The target is a HEPN domain-containing protein from an unclassified Thermoproteus.

Target sequence: MEGKRKEKRKIALEILDEADKIMEMAKMLADEDDPFARHGLYAFMDAEMKILRTLVHDLVFPRNNSPFSLL

Starting antibody Fv, numbered sequentially along each chain (H: marks heavy-chain residues, L: light-chain residues, and no prefix the target's): VH: EVQLVQSGAEVKKPGESLRISCKGSGYSSKYDYFTWVRQMPGKGLEWMGRIKLKNLKTNYSPSFQGHVTISADKSISTAYLQWSSLKASDTAMYYCAREALDGYGLRYYWGQGTLVTVSS VL: DIQMTQSPSSLSASVGDRVTITCRASQSVNLFLNWYQQKPGKAPKLLIYAADYLQSGVPSRFSGSGSGTDFTLTISSLQPEDFATYYCQQTRISDPWTFGQGTKVEIK

Predicted structure:
């Protein structure tokens, strides 16, 4: 179905974007010696990793995107 | 200290052009977006569009596409919002926001707002 | 375009009350959801990002939950400084971003 294929492609592109963000933060973390800055980077990497995992799950198990939920 | 500083308040007449600005610090990263948000008097927040500073790619809300132009000057970390011909209905507060990846992670900043008044 | 609908549009509450605000998306936004607080004459302030991550410096009485289409902001014990208007915003990079219409929290 064309609409479902378009949504899967959007999710796949979002996964790539999240992976790239995580990679950039990992590079910054590898060069950062300040413990406060390292903690801050970890917090945002944690959020992006959770988003990434959830996007992968959605790609495998697509959500029903009905705009007319009766509940 | 990373802050967003917007240009000053504007009083204009219908049909005039206007460009307002939003200047951030000189920090540059791959994930550096400027966003423009309109708030009409007594109303909620309306997302107008964004520009990614690295490649200057813009995305507009359908409600604002063709009515405003978003641009930026990467060399001075400044985003712009521009009208070629103002209408009275453009009277509003205009906020910019910046999402930027810096040394402390992903940072979210808001400018102080620019009040634009368009009246005869 | 992804529509964001907040409920309620306004509420009255007393200091110490538990306050719950909901946000519903017209299609899935995954975890790409932020919550903002705005006081009159001030720029909005980020409270919650990625649906349930508390922004640095925001009191722990604020919490977020949800994923996909249904999201909740909770204030566990309302304080005098929490009387404001609250907005959700979806931030899926593949779509134009959109705000909810806002929820005004007033003193009872």
């Amino acid at each position: 179905m064309e609409g479902k294929r378009k949504e899967k492609r959007k999710i796949a592109l979002e996964i790539l974007d999240e992976a790239d963000k995580i990679m950039e933060m990992a590079k910054m973390l590898a060069d950062e010696d300040d413990p406060f800055a390292r903690h801050g980077l970890y917090a945002f990497m944690d959020a992006e990793m959770k988003i990434l995992r959830t996007l992968v799950h959605d790609l495998v198990f697509p959500r029903n995107n009905s705009p007319f939920s009766l509940l | 200290e990373v802050q967003l500083v917007q240009s000053g308040a504007e009083v204009k007449k219908p049909g005039e052009s206007l460009r307002i600005s939003c200047k951030g610090s000189g920090y540059s990263s791959k994930y550096d977006y400027f966003t423009w948000v309109r708030q009409m008097p007594g109303k909620g927040l309306e997302w107008m569009g964004r520009i990614k500073l690295k490649n200057l790619k813009t995305n507009y809300s359908p409600s604002f596409q063709g009515h405003v132009t978003i641009s930026a000057d990467k060399s001075i970390s400044t985003a712009y919002l521009q009208w070629s011909s103002l209408k009275a209905s453009d009277t509003a507060m205009y906020y910019c926001a910046r999402e930027a990846l810096d040394g402390y992670g992903l940072r979210y900043y808001w400018g102080q707002g620019t009040l634009v008044t368009v009246s005869s | 375009d992804i529509q964001m609908t907040q409920s309620p549009s306004s509420l009255s509450a007393s200091v110490g009350d538990r306050v719950t605000i909901t946000c519903r998306a017209s299609q899935s936004v995954n975890l790409f959801l932020n919550w903002y607080q705005q006081k009159p004459g001030k720029a909005p302030k980020l409270l919650i990002y990625a649906a349930d991550y508390l922004q640095s410096g925001v009191p722990s009485r604020f919490s977020g939950s949800g994923s996909g289409t249904d999201f909740t902001l909770t204030i566990s014990s309302l304080q005098p400084e929490d009387f404001a208007t609250y907005y959700c915003q979806q931030t899926r990079i593949s779509d134009p971003w959109t705000f909810g219409q806002g929820t005004k929290v007033e003193i009872k």

All structures and binding effects described here are predicted by computation, and none has been measured in a laboratory.

The first variant is H:G103L/H:Y104E, in CDR-H3. The glycine only grazes M28, E32, A37 and L41, while the tyrosine rests against F36 and A37. This variant is predicted to bind much more weakly than the starting design. H:L103 packs against M28 and L41, but H:E104 finds no stable partner and the antibody shifts on the target. Added bulk or the loss of the aromatic ring could be responsible; the pair does not tell us which.

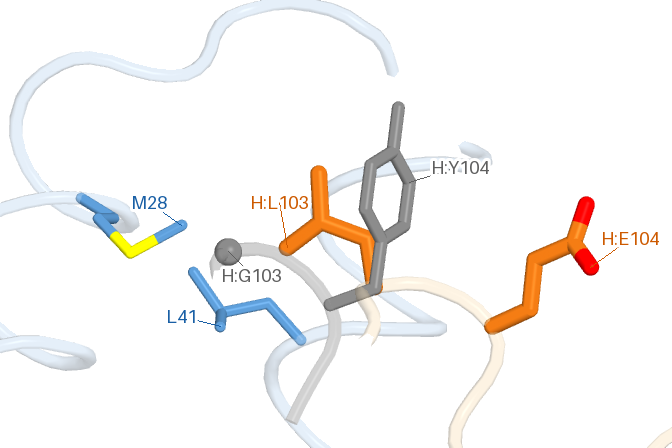
H:G103L/H:Y104E near target M28 and L41, with the old binder laid onto the new pose, old side chains in gray, new ones in orange and target residues in blue. Dashes in these pictures mark polar contacts in a single prediction; the discussion ignores those that don't recur across predictions.

L:D52W replaces a CDR-L2 aspartate that forms a salt bridge with K50. The prediction is weaker binding. Tryptophan makes no lasting contact, so the likely cost is a charge pair given up for nothing in return.

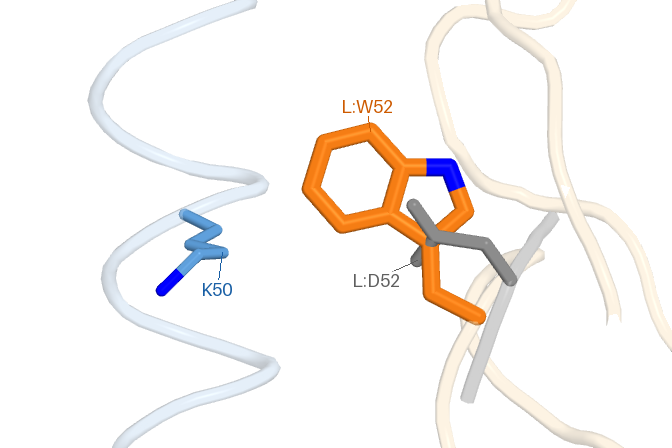
L:D52W, shown with target K50.

L:L31E changes a CDR-L1 leucine that lies against K50, I51 and T54. This variant is predicted to bind more weakly. The glutamate still touches K50 and hydrogen-bonds to T54, but it loses I51, as does L:A50. A new hydrogen bond apparently does not make up for the lost nonpolar packing.

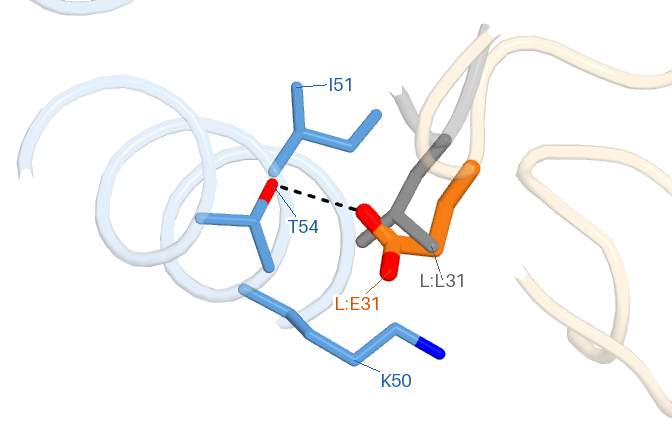
L:L31E, shown with target K50, I51 and T54.

H:K30R, in CDR-H1, exchanges one positive side chain for another where the lysine leans on D20 and E24. Predicted binding is essentially unchanged. The arginine leaves those residues and sits near the like-charged K27, which suggests that the lysine's contacts contribute little. The starting design remains the running best.

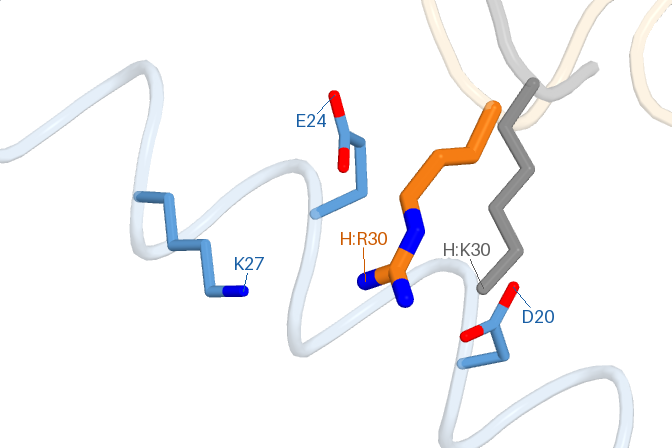
H:K30R, shown with target D20, E24 and K27.

H:Y108F/L:R92E alters both CDR3 loops. The tyrosine only brushes F44, whereas the arginine forms salt bridges with E7 and E14. The pair is predicted to bind far more weakly, and no reliable pose emerges from which to read contacts. Placing a negative charge beside these glutamates is a plausible cause, though the heavy-chain change cannot be excluded.

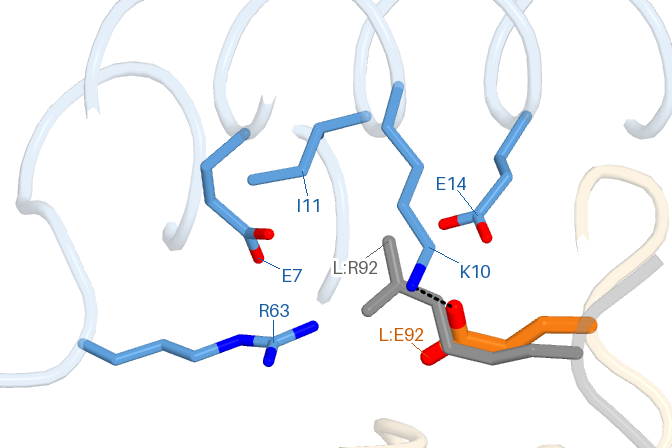
The L:R92E change, shown with target E7, K10, I11, E14 and R63.

H:Y31E/L:R92H replaces the same arginine along with a CDR-H1 tyrosine that hydrogen-bonds to D20 and packs against D20 and K21. Much weaker binding is predicted, again without a dependable pose. Histidine is mostly neutral and would be a poor substitute in a salt bridge, while glutamate could repel D20. Both poorly placed variants lack L:R92, but neither tests its loss alone.

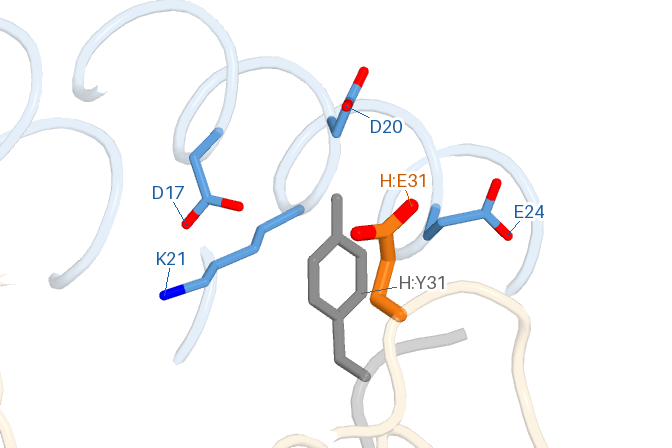
The H:Y31E change, shown with target D17, D20, K21 and E24.

H:Y31A/H:E99L shrinks that tyrosine beside D20 and K21 and replaces a CDR-H3 glutamate that makes only glancing contact with K21. This variant is predicted to bind more tightly and becomes the running best. H:A31 sits against D20, K21 and E24, and H:L99 packs against F44. Nearby, H:Y33 gains a hydrogen bond to D17, and H:K52 gains salt bridges with D17 and D20. Removing the ring may let these neighbors approach the acidic helix surface, although this variant alone cannot apportion the credit.

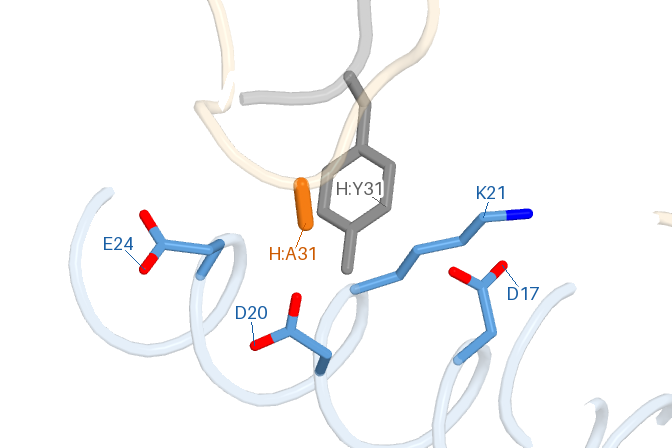
The H:Y31A change, shown with target D17, D20, K21 and E24.

L:S28R lengthens a CDR-L1 serine that just reaches R63 and N65. The predicted binding stays about the same, and the change is not kept. The arginine packs against R63 but also brings a like charge close to it, so the effects may cancel.

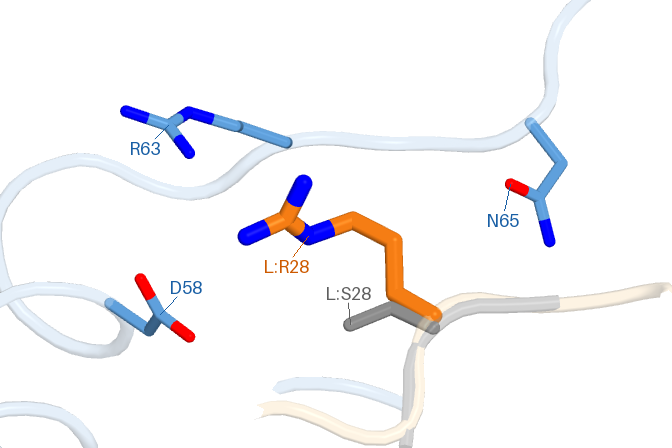
L:S28R, shown with target D58, R63 and N65.

H:L99E restores the original glutamate in place of the leucine that touches F44. The variant is predicted to bind more tightly still, and it takes over as the running best. H:E99 now forms a salt bridge with K21, despite lying near the like-charged E48. H:L101 settles against K21 and M25, and H:Y104 hydrogen-bonds to E32. Pairing with K21 seems to be worth more here than leucine's packing. Since only H:Y31A now differs from the start, the alanine accounts for the net predicted gain.

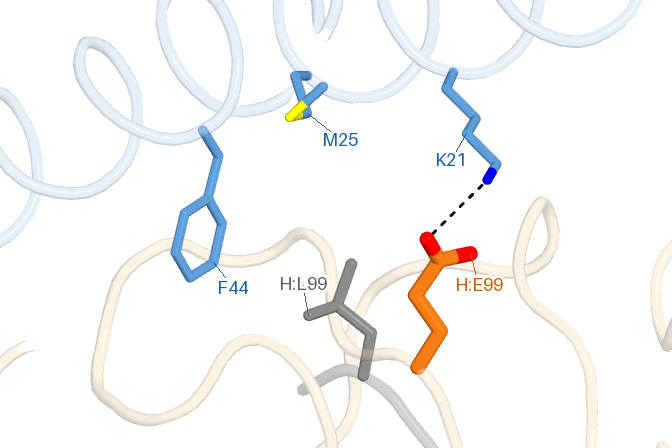
H:L99E, shown with target K21, M25 and F44.

H:G103E adds a charged side chain where the glycine now skims A37, G40, L41 and F44. Binding is predicted to weaken sharply. The glutamate makes only marginal contact with E32, A37 and L41, while H:Y104 loses its hold on E32 and A37. Taken with the earlier leucine variant, this suggests that the loop needs glycine's small size or backbone freedom. Repulsion from E32 may add to the cost.

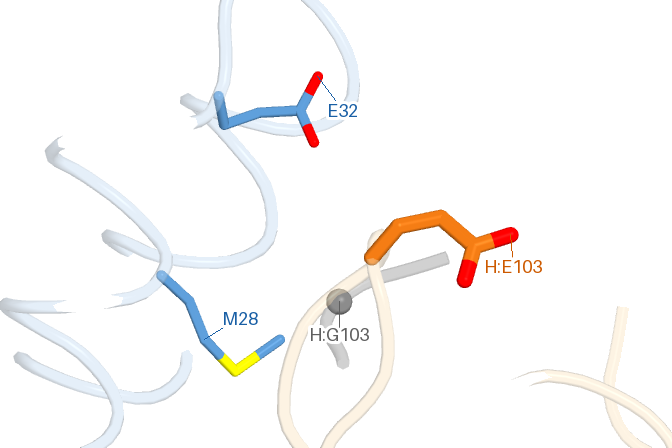
H:G103E near target M28 and E32, with the old binder laid onto the new pose.

L:L31W puts a large aromatic ring in place of the leucine against K50, I51 and T54. The variant is predicted to bind much more weakly, and its placement is too uncertain to describe. Tryptophan is probably too bulky. Together with the glutamate result, this points to a site that prefers a nonpolar side chain of moderate size.

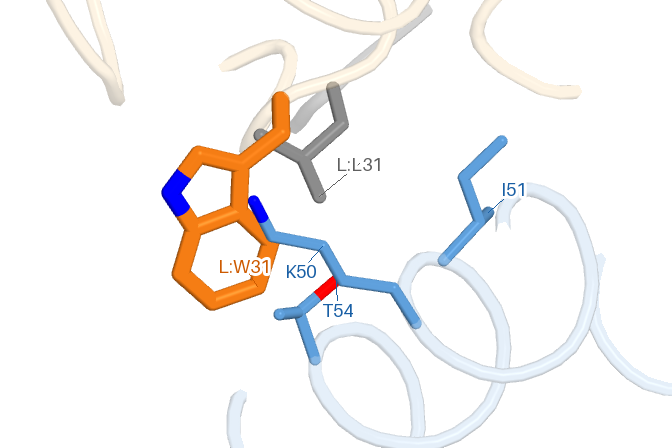
L:L31W near target K50, I51 and T54, with the variant laid onto the earlier design's pose.

H:R107D reverses a charge in CDR-H3. The arginine packs against F44 and E48 and forms a salt bridge with E48, though it also lies close to the positive K21. A large loss in binding is predicted. Aspartate holds no steady contact, and both H:L101 and H:Y104 lose contacts of their own. The arginine's reach and charge probably help to position the whole loop.

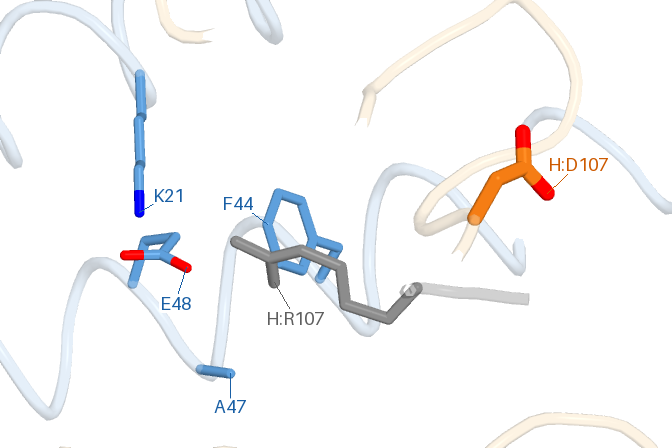
H:R107D, shown with target K21, F44, A47 and E48.

L:D52P returns to the aspartate that pairs with K50. With proline here, the antibody is predicted to bind far more weakly. The salt bridge disappears, as it did with tryptophan, and the adjacent L:Y53 also loses its hydrogen bond to the backbone of D46. Proline's constrained backbone may distort CDR-L2 on top of removing the charge.

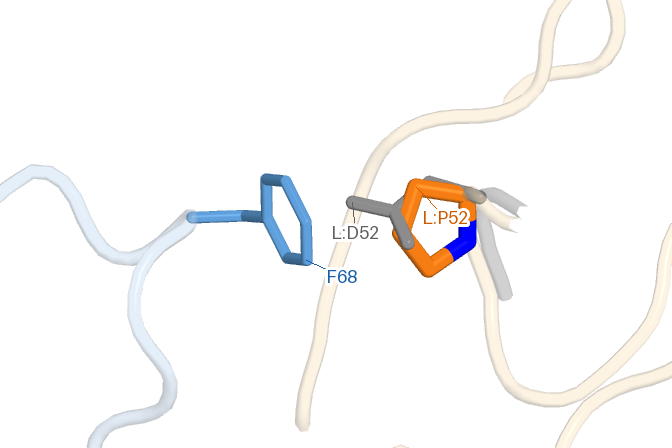
L:D52P, shown with target F68 and with the old binder laid onto the new pose.

H:K52H/L:Q27T changes a CDR-H2 lysine that forms a salt bridge with D17 and a CDR-L1 glutamine with no regular partner. Together they are predicted to bind more weakly. L:T27 gains a hydrogen bond to N64, but H:H52 no longer engages the target. The broken salt bridge is the likelier explanation, although neither change is tested alone.

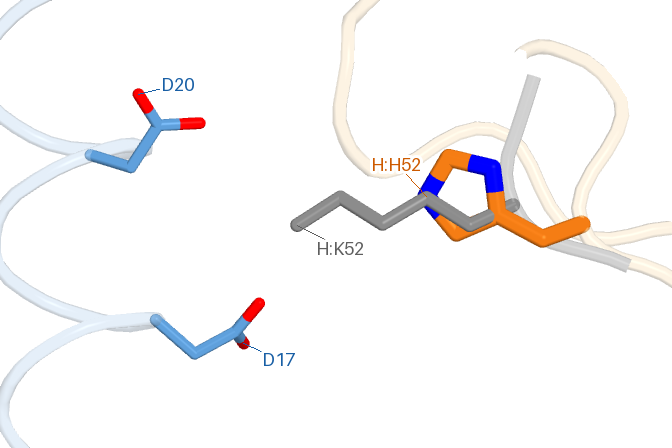
The H:K52H change, shown with target D17 and D20.

H:R107S puts a small, neutral side chain in place of the arginine that contacts F44 and E48. This variant is predicted to bind much more weakly. Serine keeps neither contact, and H:L101 and H:Y104 again lose their links to K21 and E32. Because serine and aspartate both fare badly, the absence of arginine appears to be costly even without an added negative charge.

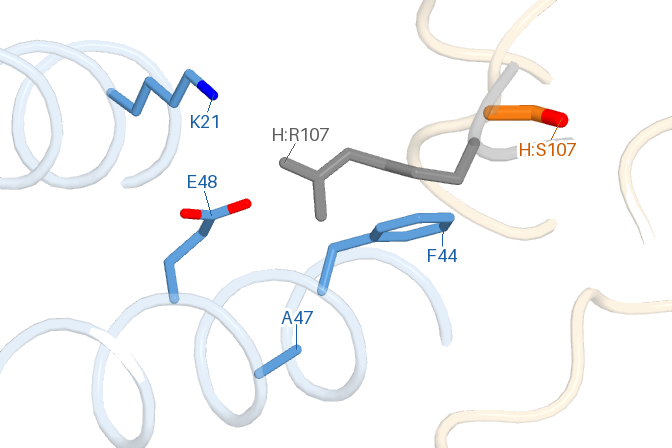
H:R107S, shown with target K21, F44, A47 and E48.

The best design overall carries only H:Y31A. It is predicted to bind more tightly than the starting antibody, and its interface is modelled with confidence.

Final sequence: VH: EVQLVQSGAEVKKPGESLRISCKGSGYSSKADYFTWVRQMPGKGLEWMGRIKLKNLKTNYSPSFQGHVTISADKSISTAYLQWSSLKASDTAMYYCAREALDGYGLRYYWGQGTLVTVSS VL: DIQMTQSPSSLSASVGDRVTITCRASQSVNLFLNWYQQKPGKAPKLLIYAADYLQSGVPSRFSGSGSGTDFTLTISSLQPEDFATYYCQQTRISDPWTFGQGTKVEIK

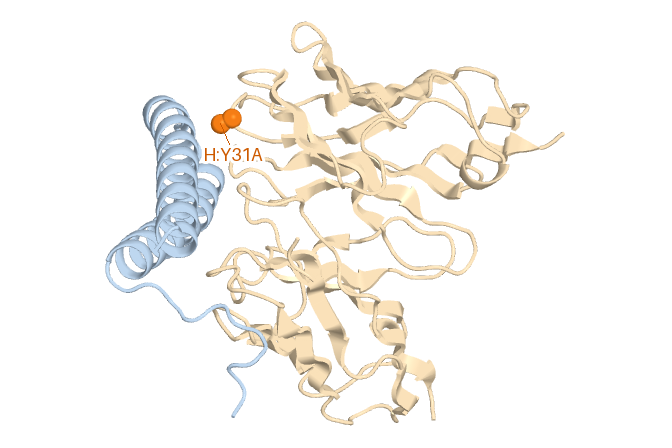
The final complex, with the target in pale blue, the binder in pale orange and the side chain that differs from the start as orange spheres.

Against this largely helical surface, the predictions favor matched charges alongside closely fitted nonpolar packing. The clearest cases are arginine at H:107 against F44 and E48, aspartate at L:52 opposite K50, glutamate at H:99 opposite K21, and leucine at L:31 against K50, I51 and T54. Lysine at H:52 facing D17, arginine at L:92 facing E7 and E14, and tyrosine at H:104 by E32 and A37 also look worth keeping, though each is changed only alongside another position. The modelled interface further relies on L:F32, L:Y49 and L:Y53, aromatic residues that no variant tests.

The predictions also favor leaving room, with alanine at H:31 and glycine at H:103, while H:30 and L:28 tolerate arginine without benefit. They argue against bulk or negative charge at L:31, short side chains at H:107, proline at L:52, and giving up a well-placed salt bridge.